User: How does a binder grip a surface where aromatic and aliphatic side chains lie among charged ones? My target is a DUF58 domain-containing protein from Verrucomicrobiota.

Target: MKEPDQEFTREILRKVRQIEIKSNRLVSEVLSGSYQSAFKGQGIDFEEVREYQPGDEVRSIDWNVTAKMGLPFVKQYREERELTILLAVDVSESTSFGSEDRSKRERMAELSALLAFSAARNGDKVGLLLFAEEVEQYLPPAKGQKHVLRILREILFYQNKTKGTNLNEGLRFINQVMRRRAVVFFVSDFSMQESENIEDENMEDLFYKEILSTKRRHDLVCAQIEDPHEVSLPKSGITTFEDAESGEVITVDLSDKNFQKEYFNAIQSKHNDFSGKLKRRGIDTFKFSTTVDFDKSLKEFFHLRKSRRR

Starting 72-residue minibinder: MRYYQIPGLPPVTIRELADLVYYDNRARQIERKIAATGDGRYRARLERRLKRVERARDRLLEKIRRRDARNQ

Predicted starting complex, target first:
Amino acid sequence: MKEPDQEFTREILRKVRQIEIKSNRLVSEVLSGSYQSAFKGQGIDFEEVREYQPGDEVRSIDWNVTAKMGLPFVKQYREERELTILLAVDVSESTSFGSEDRSKRERMAELSALLAFSAARNGDKVGLLLFAEEVEQYLPPAKGQKHVLRILREILFYQNKTKGTNLNEGLRFINQVMRRRAVVFFVSDFSMQESENIEDENMEDLFYKEILSTKRRHDLVCAQIEDPHEVSLPKSGITTFEDAESGEVITVDLSDKNFQKEYFNAIQSKHNDFSGKLKRRGIDTFKFSTTVDFDKSLKEFFHLRKSRRR
Amino acid sequence: MRYYQIPGLPPVTIRELADLVYYDNRARQIERKIAATGDGRYRARLERRLKRVERARDRLLEKIRRRDARNQ
């Protein structure tokens, strides 16, 4: 087996470094407290009581326990528990394609880096699951910036980019190995159109059953990557379709501006239909794109989670 | 559901057209990767993916043509 090409390795390491620098800046300057607010809430839970001692603050007295025991007791607050974050990243072939400037994989790595560096800065654990038709790799949750850098390298260095997608296999693995409640980011384009089992009528129903199982066990966020160029129209407005069996070529004129506007609106409606199905099932979704920076929208998403928790 | 009269196609819904454009753009992307690779195993996998995309496009076109024939 040959080692990776020296030029390929150098290019990926350059991307890792660029993403590391950008992500640390954004975590520090833009996302700062938003991660903590979105996932940790107010941060302090009552865990136990102990008998009041001189010097304790009177406002810390637990009056319910004090009334029951007939002696003053104080609430002992524990610092916010560390979180476990799992990044479940779809590395199937469809996530290897992207716009002219960036692939879906690179954007998914950028999101993963932002989340992982946020977790590391807050003393949280982060793990990685790479999946396609099956589980490709699992890095158990761990702390530290070296582990975050390994996660980023694994996403970007992943080879064997020809595998299809099996979302249910990713979800089943999470349900088997994640025994403690975690925050799970399930990162994919969610393209059922290219599933290996696209002709299986029960595939969509099975997906919703599996994802609800994961949602019951964990704080589940579905991060949907989109590439607008997958459904873009040519600038000329003229396109051709070829029937693979007959070889017939059909020339189609899509140049009308009112039609193009309706077309783009229909694309948005289709994407909103999927996220709506997840939202009706109580599953948070986050949309991001190969063509637009997502740091503002990620901050807004964290803010919405904070509001919902209140 | 609204049908659109697009020169070159039987009447289609806009969602059907979006799916046709998706499959065609996807097929073109896969074909470019096939042309660029020298790795036979990777190429064979890409060729299988291309066939699946083409089959999905062909099924959609056949559905549209059958509906149009019934409406004659």

Expert: It has to cover nonpolar surface while leaving charges with partners or water. All structures and outcomes here are computed, and none is experimentally confirmed. Each mutant is built from and compared with the reference, the best binder so far.

User: L20A: keep or toss, binding-wise?

Expert: Toss; predicted binding worsens. L20, in the binder's first helix, rests against target F241. Alanine probably cannot reach that ring, though the mutant has no reliable pose to inspect.

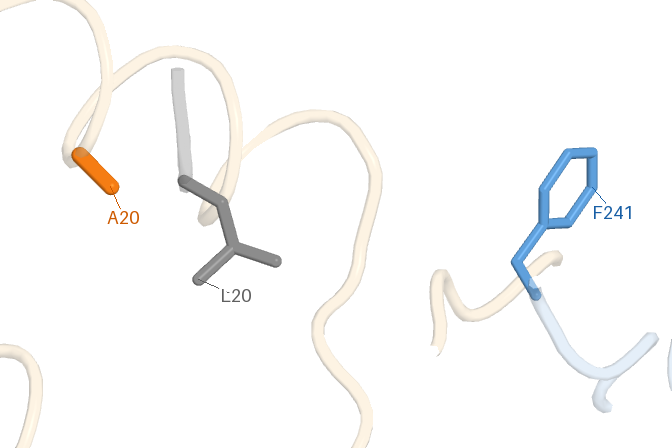
L20A beside target F241, with the old side chain gray, the new one orange and target residues blue. Each close-up shows one of several predicted models, with close polar atoms joined by dashes; the text goes by what most predictions agree on, which may be fewer bonds.

User: I'm worried Y22E might wreck binding. Should I be?

Expert: Yes, binding is predicted to worsen. This first-helix tyrosine lies against target E230 and V231. The mutant's placement is uncertain, but glutamate plausibly sacrifices ring packing and brings a like charge toward E230.

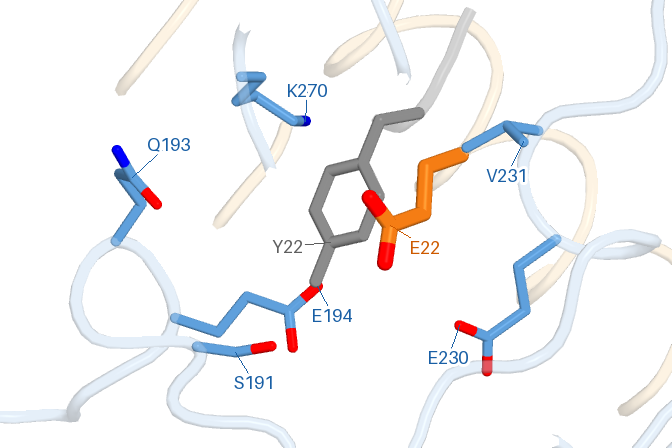
Y22E near target E194, E230, V231 and K270.

User: Is binding lost with I14R, R26K and R49L?

Expert: It declines in the prediction. In the binder's first helix, I14 nestles among target F259, E262, Y263 and A266, and R26 meets target F97. Second-helix R49 forms a salt bridge with target E93, which leucine cannot do. No dependable pose emerges, and the blame cannot be divided.

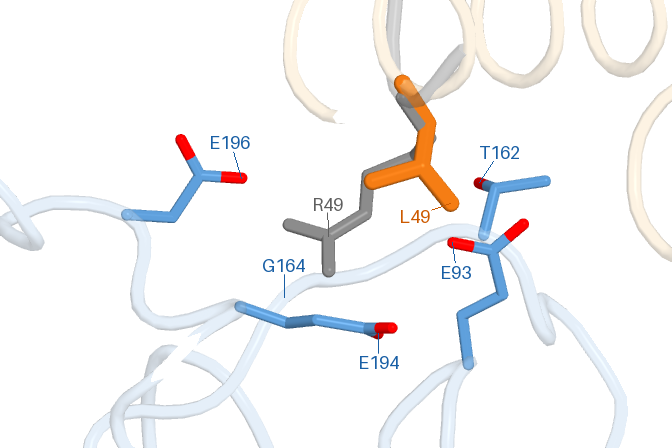
R49L overlaid on the earlier pose, near target E93 and T162.

User: Would I14Y hurt how this binder sticks to the target?

Expert: Yes, it's predicted to hurt. The new contacts are unclear, but tyrosine may be too bulky for the space isoleucine fills beside target F259 and Y263.

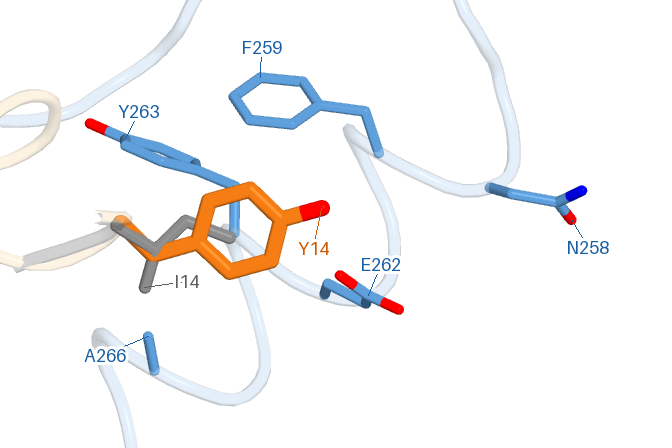
I14Y overlaid on the earlier pose, near target F259, E262 and Y263.

User: I14R, Q29R and R57M: keep or toss?

Expert: Toss; modelled binding weakens, with no settled pose. Besides adding charge at I14's largely nonpolar contact, this alters first-helix Q29, which touches target F97, and second-helix R57, which hydrogen-bonds to the backbone of target E242. Any of them could contribute.

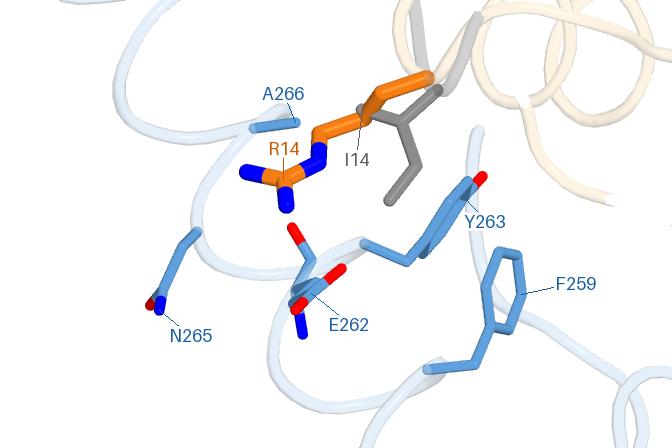
I14R overlaid on the earlier pose, near target F259, Y263 and A266.

User: Should I worry about I14V, A18E and Y42N?

Expert: Yes, predicted binding is far worse, and the binder cannot be placed reliably. Valine shortens I14, while glutamate puts a charge where first-helix A18 meets target Y263. Second-helix Y42 has no consistent target contact, though replacing it might affect the fold. These effects are not separated.

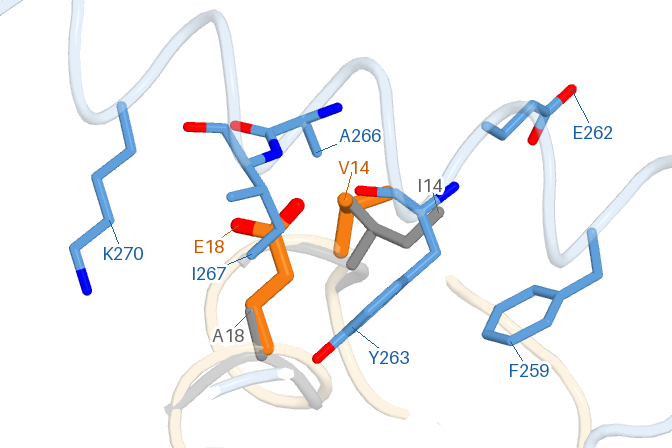
I14V and A18E overlaid on the earlier pose, near target Y263, I267 and K270.

User: Is binding lost with I14T, R26T and I30V?

Expert: It drops steeply in the prediction, leaving the pose unresolved. Threonine makes position 14 smaller and more polar, and binder R26 and I30, which both lean on target F97, are shortened. Packing may suffer at both patches.

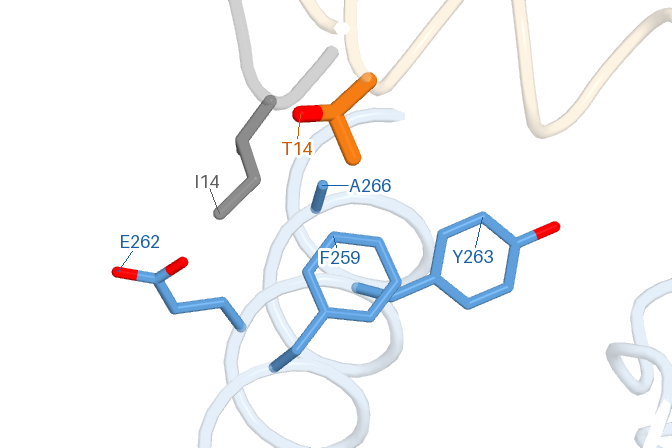
I14T among target F259, E262, Y263 and A266.

User: Would R2K hurt?

Expert: No, it's predicted to help, actually, and this mutant becomes the reference. In the binder's opening loop, lysine retains arginine's salt bridge with target E262 and adds contact with target I250. Its slimmer side chain may fit better while supplying the same charge.

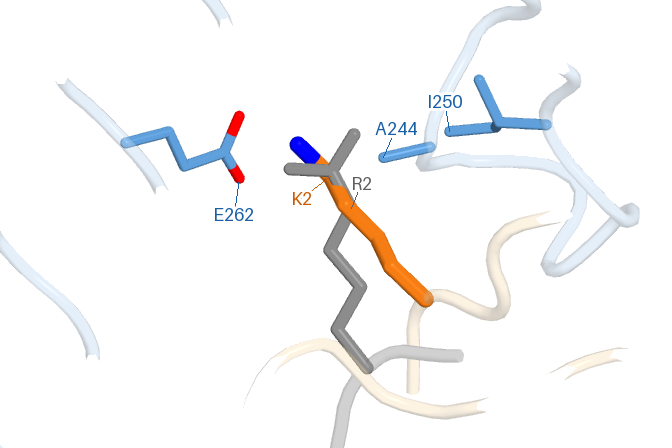
R2K near target A244, I250 and E262, with the old binder overlaid on the new pose.

User: Q5L, N25R and R26L: keep or toss?

Expert: Toss; computed binding falls sharply. In the reference, Q5 in the binder's strand pairs backbone to backbone with target I250. First-helix N25 hydrogen-bonds to the backbone of target H229, E230 and S232, while binder R26 bonds to target E93's backbone and salt-bridges target E230. Arginine may not fit asparagine's niche, and leucine cannot pair charges, but without a trustworthy pose or separate substitutions, the cause stays open.

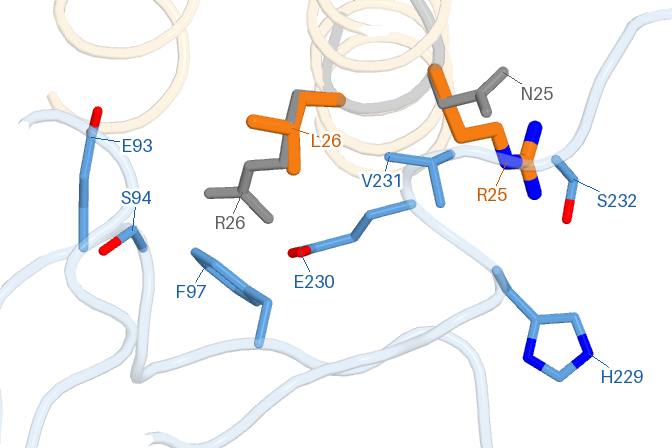
N25R and R26L overlaid on the earlier pose, near target E93, H229, E230 and S232.

User: I'm worried I14R, A18R and D19Q might wreck binding. Should I be?

Expert: Yes, binding is predicted to worsen greatly, with no clear pose. Binder A18 now touches target Y263 and K270, and neighboring D19 salt-bridges that lysine and contacts target S195 and E196. Adding arginines while removing the acid could both crowd the interface and repel K270.

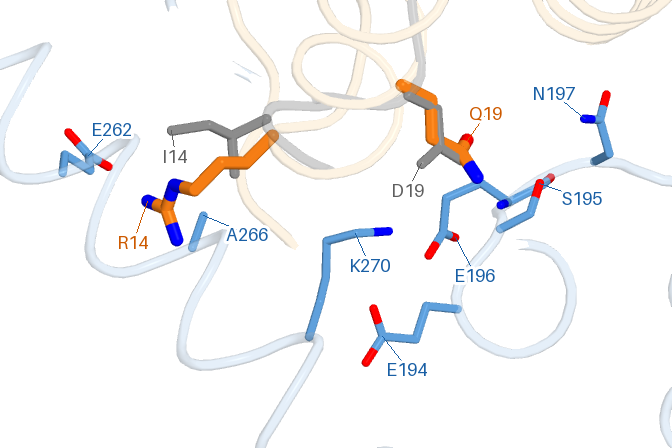
D19Q and I14R overlaid on the earlier pose, near target E196, E262 and K270.

User: Is binding lost with I14S?

Expert: Much of it, according to the prediction. The mutant's contacts are uncertain, but small, polar serine probably leaves the surface around target F259, Y263 and A266 uncovered. Together with I14Y, this suggests a need for a medium-sized hydrophobic side chain.

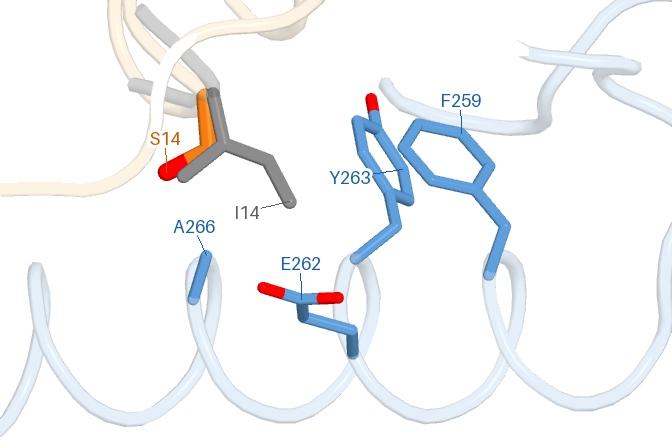
I14S overlaid on the earlier pose, near target F259, Y263 and A266.

User: Would M1V, R49A and A56N hurt how it sticks?

Expert: No, they're expected to help, and all three enter the reference. At the binder's tip, V1 grazes target E245, where methionine had no lasting contact. In the second helix, A49 gives up arginine's salt bridge and only brushes target E93 and F97. N56 hydrogen-bonds through its own backbone to target N197, which alanine scarcely reached.

The binder also shifts: its R48 and R52 gain hydrogen bonds to target T162, and R52 settles against target G164. That repositioning may explain the gain, but no single substitution can take credit.

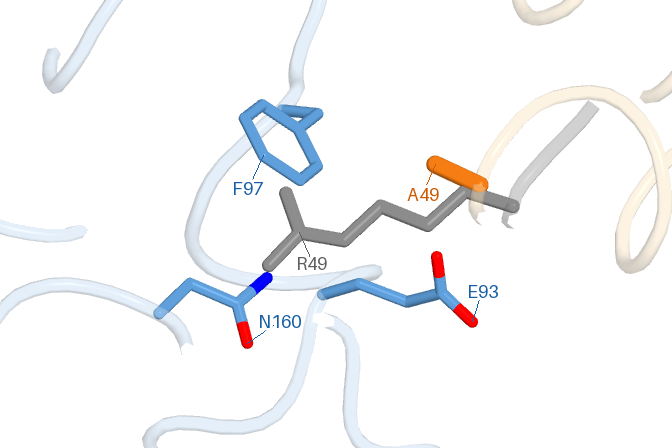
R49A near target E93, F97 and N160.

User: A18V: keep or toss?

Expert: Keep; predicted binding improves, making this the reference. Alanine touches only target Y263, whereas valine also reaches target V231, I267 and K270, apparently filling spare room without adding charge. Binder Y3, Y23 and R26 gain contacts with target A244, S195 and F97, respectively, although binder R48 loses its bond to target T162.

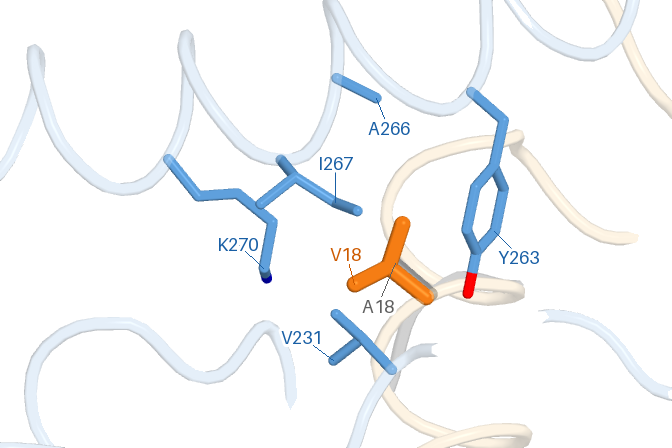
A18V among target V231, Y263, I267 and K270.

User: Should I worry about Y22F?

Expert: No, it seems to leave predicted binding alone, so the reference retains tyrosine. Phenylalanine covers the same target residues, E230 and V231, while some contacts rearrange, notably around binder R26. Given Y22E, the ring appears to matter more than the hydroxyl.

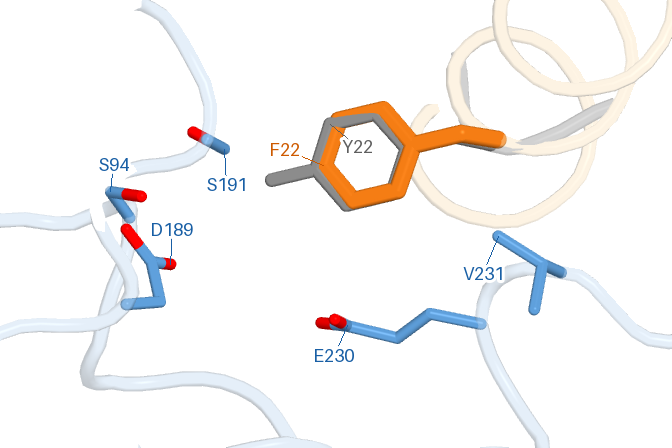
Y22F near target S191, E230 and V231.

User: Is binding lost with D19R?

Expert: Yes, predicted binding declines severely. Aspartate salt-bridges target K270 and hydrogen-bonds to target S195 and the E196 backbone. Arginine merely skims target Q193 and E199, the binder moves, and its R15 loses a salt bridge with target E196. Reversing the charge beside K270 probably disrupts this network, despite the acids nearby.

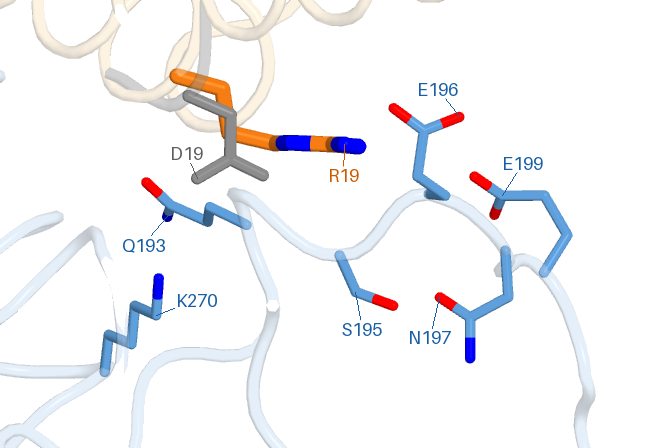
D19R near target S195, E196, E199 and K270.

User: Which design comes out best?

Expert: The one carrying M1V, R2K, A18V, R49A and A56N. It is predicted to bind far better than the start, with a confidently modelled interface.

Final sequence: VKYYQIPGLPPVTIRELVDLVYYDNRARQIERKIAATGDGRYRARLERALKRVERNRDRLLEKIRRRDARNQ

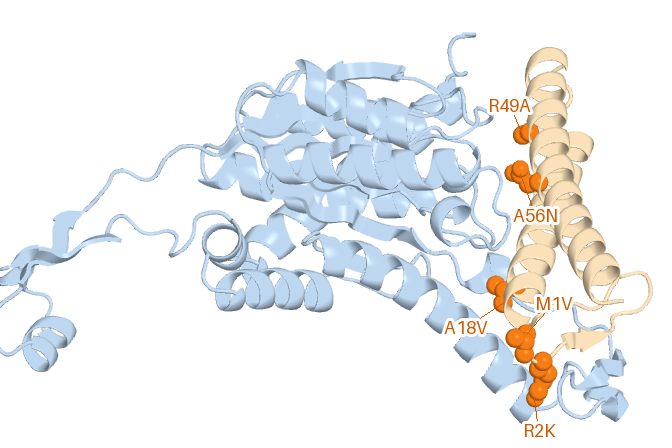
The final complex, with the target pale blue, the binder pale orange and side chains that differ from the start as orange spheres.

User: What does this target want from a binder?

Expert: The predictions favor a first helix with snug hydrophobic side chains: isoleucine at 14 and valine at 18 around target Y263, and an aromatic ring at 22 against target E230 and V231. They also favor aspartate at 19 facing target K270, and lysine at 2 facing target E262. Binder N25 and R26 make polar contacts that look worth preserving, and V1, A49 and N56 help as a set, though none of these is tested alone.

They disfavor a bulky or small polar residue at 14, trimming 20 to alanine, an acid at 22 and a positive charge at 19. Charge at 18 also looks risky, though that evidence comes only from combined substitutions.